Engineer: How does a small protein grip a surface made of exposed strand edges, hydrophobic side chains and scattered charges?

Analyst: It has to replace the water around backbone groups with hydrogen bonds and cover nonpolar patches without burying an unpaired charge. Here the surface belongs to a CheW-like domain-containing protein. The structures and the direction of every binding change come from computation, with no measurement to confirm them.

Engineer: The target sequence is: MQAEVKSNDQEVKHAQFSEFVSFTVAGQAFCLKITQIREIRRWSPVTILPHAPSDVLGVMNLRGAVIPIYDLSARFGLETTEASERNVVIVVSSAGKPVGLLAESVSEIISINPEEIQETPPVDSRNTKEYIQGIISHDETMVRIINLDAVISVPEQVL

The starting binder, an 85-residue miniprotein, is: GRALRQLAKKAREIKRRFGNTALDEIEIEEFDPDDPEIVIRFRLRGEEAVLRLVPPADDDEDDFAAEQHLAFLRRLERKLRRAAQ

Co-folded model of the target and the binder:
Amino acid sequence: MQAEVKSNDQEVKHAQFSEFVSFTVAGQAFCLKITQIREIRRWSPVTILPHAPSDVLGVMNLRGAVIPIYDLSARFGLETTEASERNVVIVVSSAGKPVGLLAESVSEIISINPEEIQETPPVDSRNTKEYIQGIISHDETMVRIINLDAVISVPEQVL
Amino acid sequence: GRALRQLAKKAREIKRRFGNTALDEIEIEEFDPDDPEIVIRFRLRGEEAVLRLVPPADDDEDDFAAEQHLAFLRRLERKLRRAAQ
């Protein structure tokens, strides 16, 4: 039997796309790999943590797990978010740690071709450089790809 | 509530049209009377994902969160339609 792998190679000939969920923070578009997201839920008031860093809103109890909630805008060095029930919390997992990320809204699932990813331009916001692994253009909008491990790899002494 | 029914209806429509081609299943997996959710399980390009969309807890008259989630599902439907061709 002549099992030609050519047809399979042709089906994967172009770059393997990865699926991301896009969302907005401080009016700007960002995205995360869909496999990193556990849930997207509406904002609920958090339990405030005394002396927490300014980009930590507090903790939320999700089905028995106490999960820290970060103000993603503040983490990026942008304006601090005034959270409301119109906002969403994107619950993610990185290295087995569940955390919540406050965002303005969720937008869509986009397919990203690694060859289309561009370097982050030298933008004045220095804090976002270490949290952004690249950018893409989607429907004429610049979407920033978050380096989730960098965003939530907070030293253990902080948490 | 009405917002949960609208979201569930759209999710079922997507599953009916795309269930065995792009989505493994679309279902309301866990219903919490205080915080109901719609669980979407799907496989895209060999990557398996689970998204939990928690609809608004308010009454039928505040559609903002429901509208955001419906817009997300409509965009997902369009994406799946293109992928199915």

How do they meet?

Analyst: The binder's second strand pairs with the backbone of target Ile40, while its second helix lies along target Val106 to Ile109. Each design modifies the best binder so far, the parent sequence, and is compared with it.

Engineer: What does E37Y/K79Q do?

Analyst: Computed binding goes down. Binder Lys79, on the second helix, forms a salt bridge with target Glu19, hydrogen-bonds to Ser111 and rests on Ile109. Neutral Gln79 has only a hydrogen bond to the Ile109 backbone. Loop residue Tyr37 finds no lasting partner, so the lost charge pair is a plausible cause, despite new hydrogen bonds from binder Gln68 and His69.

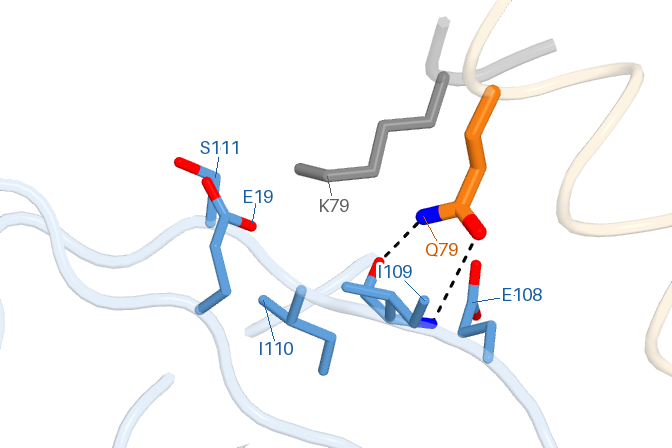
K79Q near target Glu19, Ile109 and Ser111, with the old side chain gray, the new one orange and target residues blue. Each close-up shows one of several predicted models, with close polar atoms joined by dashes; a bond that most other predictions lack is treated as absent in the text.

Engineer: And D35Q/L53K?

Analyst: It is predicted to be very harmful, and the binder cannot be placed reliably. Binder Asp35 lies in a loop without a regular partner, whereas Leu53, on the pairing strand, leans against target Ile40. A charged lysine probably suits that hydrophobic spot poorly.

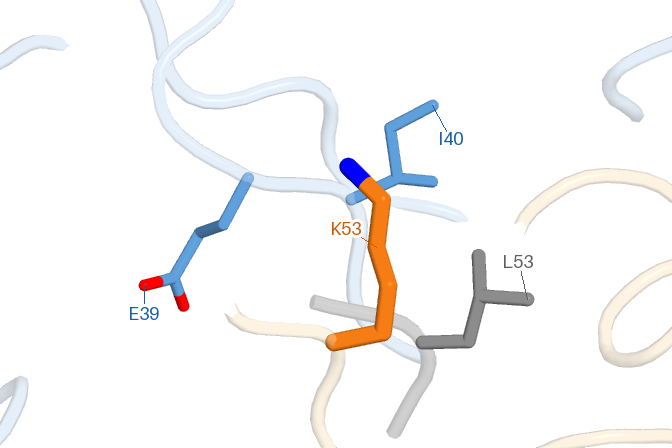
L53K beside target Glu39 and Ile40.

Engineer: What about F64Y/H69Y?

Analyst: This is expected to enhance affinity and becomes the parent sequence. Both replacements are on the second helix. Binder His69 only grazes target Val106, but Tyr69 packs against Ile40 and hydrogen-bonds to the backbone of Ile40, Arg41 and Arg42. Tyr64 keeps phenylalanine's packing on target Arg86 and adds a hydrogen bond. Binder Gln68 also gains backbone bonds to target Arg86 and Val106. Tyrosine may suit this mixed surface by offering both a ring and a hydroxyl.

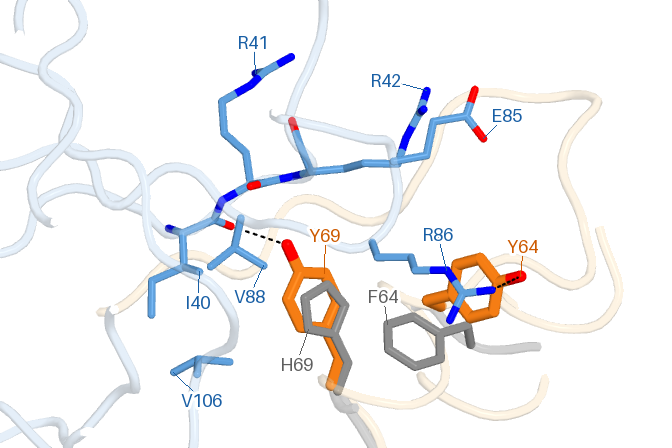
H69Y and F64Y among target Ile40, Arg41, Arg42, Arg86 and Val106.

Engineer: How does V50Y/L51Y fare?

Analyst: The binder is far less likely to bind, by the model, and has no dependable position. On its second strand, Val50 hardly meets the target, but Leu51 nestles among target Ile34, Ile37 and Ile40. A tyrosine may be too large or polar for that cluster, though either replacement could be responsible.

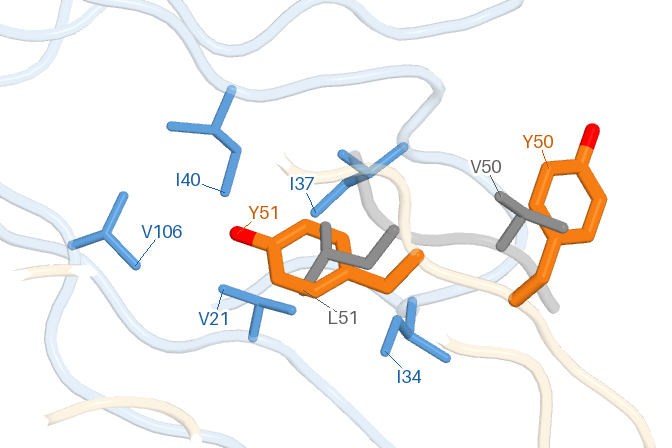
L51Y and V50Y with target Ile34, Ile37 and Ile40.

Engineer: And E47D/L51I?

Analyst: It is predicted to be harmless, with no gain, so the parent sequence stays. On the same strand, shorter Asp47 loses the salt bridge that Glu47 makes with target Lys33. Ile51 keeps target Ile34 and Ile40 but gives up Ile37. The bridge seems dispensable, and another aliphatic residue of leucine's size appears to fit.

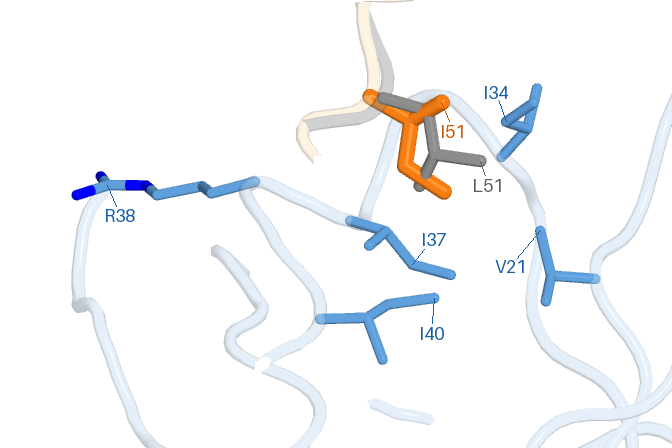
L51I near target Ile34, Ile37 and Ile40.

Engineer: What happens with A22H/A65V?

Analyst: Computed binding goes up, and both replacements carry forward. Binder Ala65, on the second helix, touches target Arg42, and the larger Val65 reaches Val88 as well. Loop position 22 has no lasting contact either way. The added hydrophobic packing is the likelier explanation, even though binder Tyr69 loses its bond to the Arg42 backbone.

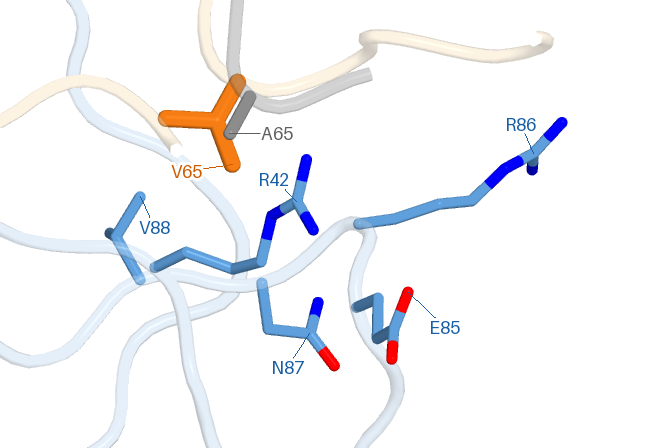
A65V beside target Arg42 and Val88.

Engineer: What comes of R45N/Y64F?

Analyst: Computed binding is essentially unchanged, and the parent sequence stands. In a binder loop, Arg45 rests on target His14, which Asn45 merely brushes. Phe64 still packs against target Arg86 without the hydrogen bond. That hydroxyl therefore looks optional, hinting that Tyr69 matters more in the earlier tyrosine pair.

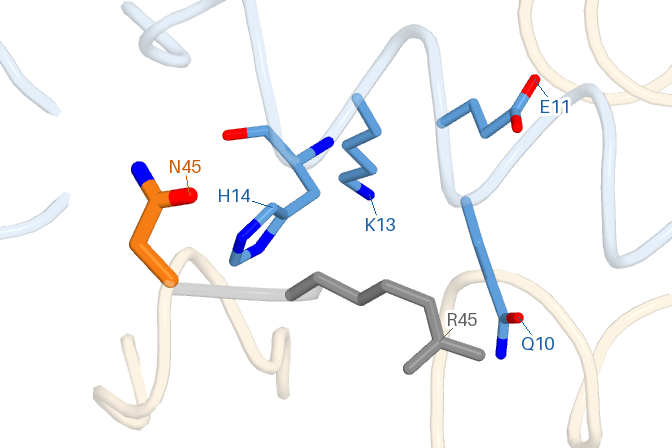
R45N near target Lys13 and His14.

Engineer: And F72Y/R75K?

Analyst: The pair is predicted to destabilize the complex severely. On the binder's second helix, Tyr72 covers target Val106 to Ile109 just as Phe72 does. Lys75 gains a salt bridge with target Glu108 but lacks Arg75's hydrogen bond to the Ser107 backbone. That loss, or the cost of burying a hydroxyl, may contribute, but the contacts hardly account for so large a drop.

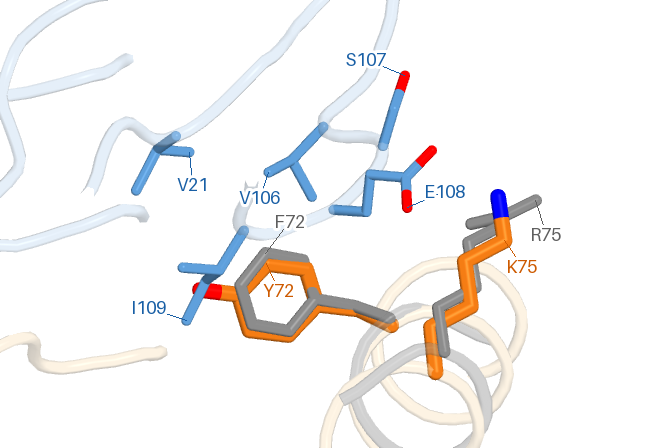
F72Y and R75K along target Val106 to Ile109.

Engineer: What about N20G/A83L?

Analyst: It is predicted to be helpful and becomes the parent sequence. Neither binder position, 20 in a loop or 83 near the end of the second helix, holds a contact with the target before or after. Glycine might ease a turn and leucine might steady the fold, but the interface offers no explanation.

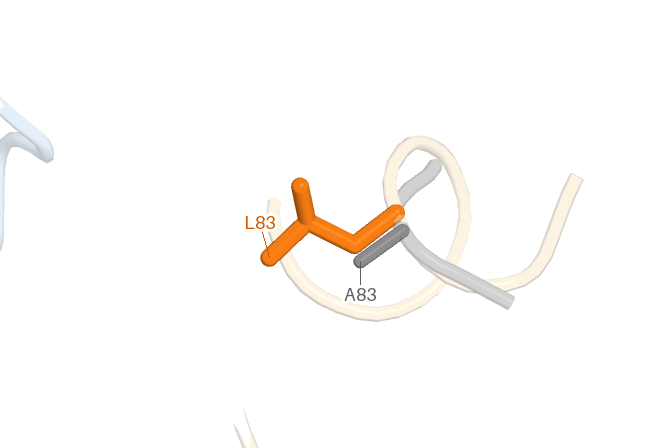
A83L, with no target residue close enough to draw.

Engineer: How about E30Q/Y69L?

Analyst: This design is expected to reduce affinity. Binder loop position 30 has no regular partner in either form. Leu69 only skims target Ile40 and Val106, where Tyr69 packs on both and bonds to the Ile40 backbone. Leucine presumably lacks the reach and the hydroxyl this spot favors, and a new backbone bond between binder Arg52 and target Arg38 does not compensate.

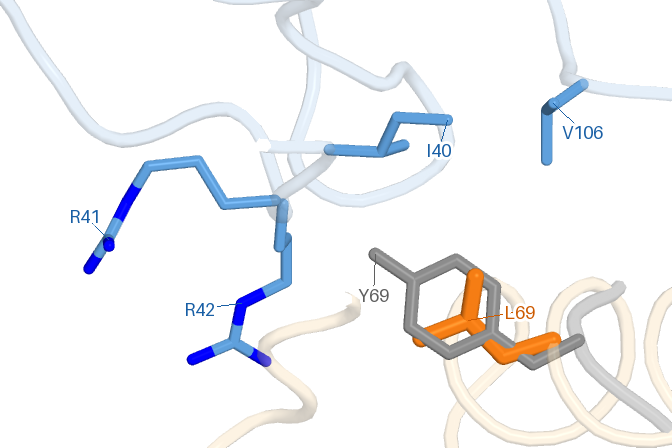
Y69L near target Ile40 and Val106.

Engineer: And R45N/D62E?

Analyst: Binding is less likely, by the model. Binder Arg45 now lies against target Gln16, while Asn45 scarcely reaches Ala15. In another loop, Glu62 grazes target Arg42, where Asp62 has no steady partner. Since R45N appears in an earlier design with no net change, suspicion leans toward D62E, but the parent sequences differ and the contacts settle little.

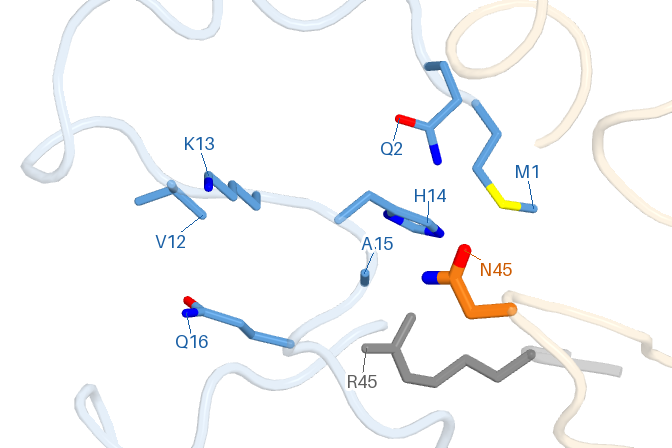
R45N beside target Ala15 and Gln16.

Engineer: What does A8I/E67R do?

Analyst: It is predicted to be harmful. Binder positions 8 and 67, on the first and second helices, make no lasting target contact in either version. Extra bulk or the reversed charge might disturb the binder itself, but that is conjecture.

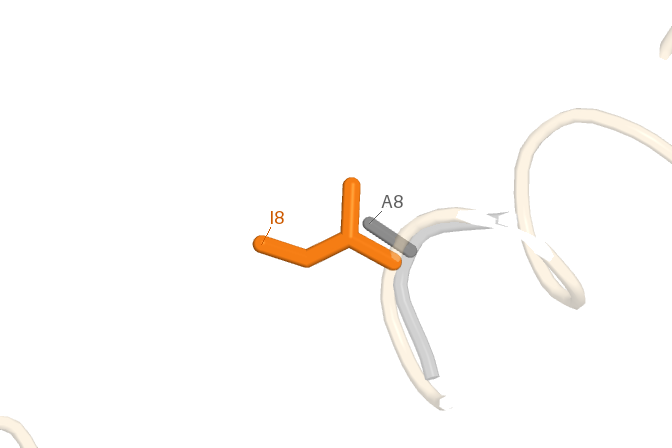
A8I, with no target residue within drawing range.

Engineer: What about R45Q/F72Q?

Analyst: Computed binding falls steeply, leaving no trustworthy arrangement of the complex. In the parent sequence, Arg45 touches target Gln16, while Phe72 spans Val106 to Ile109. Position 45 has shown some tolerance, so trading that broad nonpolar ring for a flexible amide is the more probable cause.

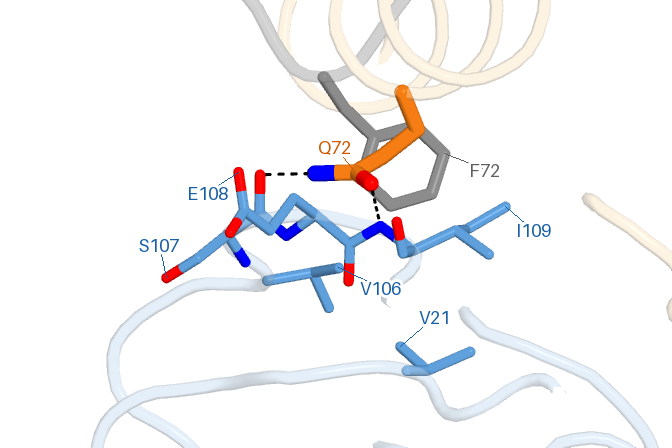
F72Q facing target Val106 to Ile109.

Engineer: And P56N/Y64E?

Analyst: These replacements are predicted to destabilize the complex. Binder Asn56 keeps proline's packing on target Arg42 and adds a hydrogen bond, and Glu64 adds a salt bridge while still touching target Arg86. However, binder Phe42 and Arg45 lose contact with target Glu19 and Gln16, respectively. Exposed polar pairs may not repay the loss of proline's rigidity or an aromatic face.

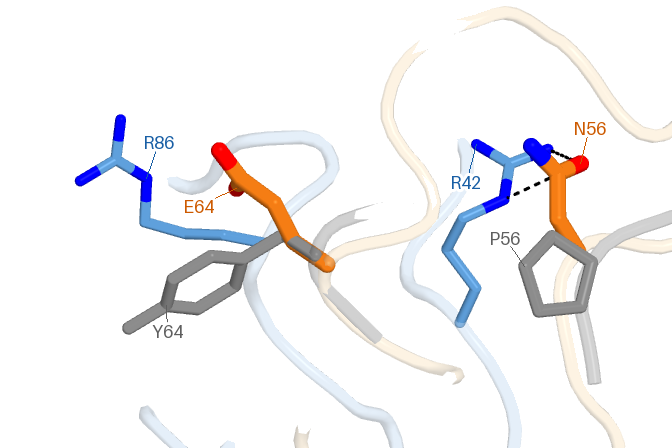
Y64E and P56N with target Arg42 and Arg86, the old binder laid onto the new pose.

Engineer: How does L53M/D62K fare?

Analyst: It is expected to reduce affinity greatly. The binder shifts, and Met53 loses Leu53's hold on target Ile40. Lys62 finds no partner, and a new salt bridge from binder Arg52 to target Glu39 does not rescue the design. Together with the lysine result at 53, this suggests that leucine's branched shape matters, although the charge reversal at 62 may contribute.

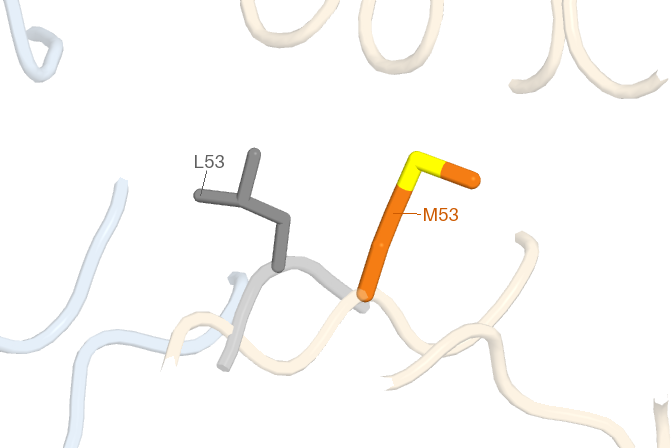
L53M, with the old binder laid onto the new pose and no target residue near enough to draw.

Engineer: What happens with P56Y/F72H?

Analyst: It is predicted to be highly harmful, and no reliable pose emerges. The replacements remove binder Pro56, which rests on target Arg42, and Phe72 from the Val106 to Ile109 stretch. Histidine is smaller and more polar than phenylalanine. All three substitutes at 72 add polarity and accompany large losses, though each comes with a second change.

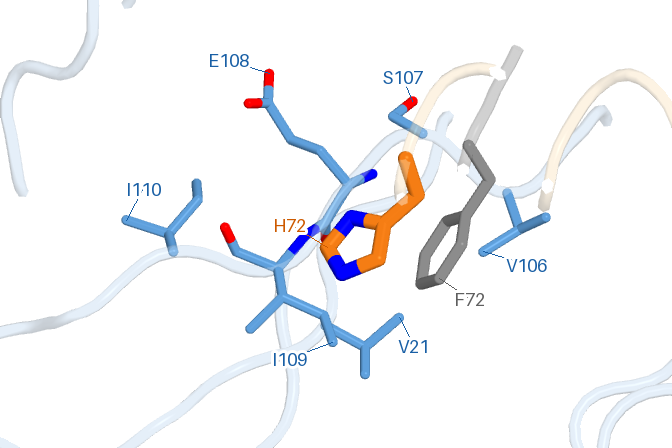
F72H near target Val106 to Ile110, with the variant laid onto the earlier design's pose.

Engineer: And Q68F/K79R?

Analyst: Computed binding drops sharply, and the binder's placement is uncertain. Binder Gln68 packs against target Ser105 and hydrogen-bonds to the backbones of Arg86 and Val106, bonds that a phenyl ring cannot make. Arg79 preserves lysine's charge, but may fit differently between target Glu19 and Ser111. Losing the amide seems the stronger suspect.

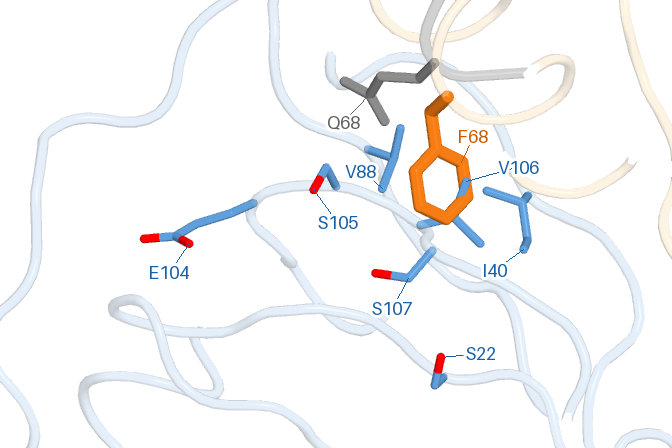
Q68F near target Ser105 and Val106, with the variant laid onto the earlier design's pose.

Engineer: Which design comes out best overall?

Analyst: The one combining F64Y/H69Y, A22H/A65V and N20G/A83L. It has a confidently modelled interface and is far more likely to bind than the starting binder, by the model.

Its sequence is: GRALRQLAKKAREIKRRFGGTHLDEIEIEEFDPDDPEIVIRFRLRGEEAVLRLVPPADDDEDDYVAEQYLAFLRRLERKLRRLAQ

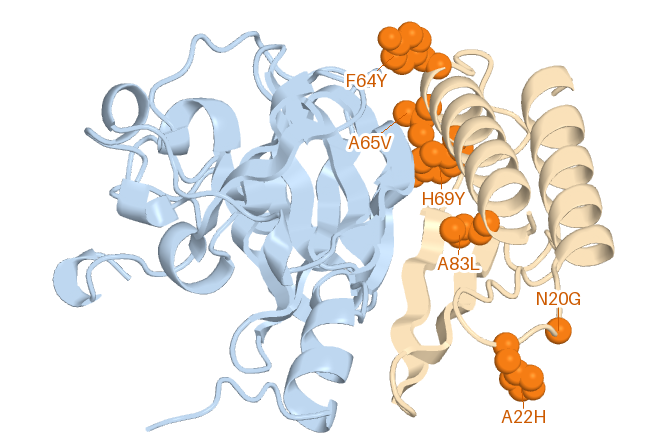
The final complex, with the target pale blue, the binder pale orange and side chains that differ from the start as orange spheres.

Engineer: So what does this target want from a binder?

Analyst: The predictions favor a strand whose residues 52 and 54 pair with the backbone of target Ile40, with leucine or isoleucine at binder position 51 and leucine at 53 covering the target's isoleucines. Along the helix, they favor Phe72 over target Val106 to Ile109, and Gln68, Tyr69 and Arg75 supplying hydrogen bonds to the target backbone. Toward the edges, they favor an aromatic ring at 64 against target Arg86, a small hydrophobic residue such as Val65 against Val88, and Lys79 beside Glu19. Because the replacements come in pairs, these individual preferences remain inferences.

The predictions argue against polar substitutes at 53 or 72, bulky rings at 51 or 68, and giving up close packing or backbone hydrogen bonds for an exposed salt bridge.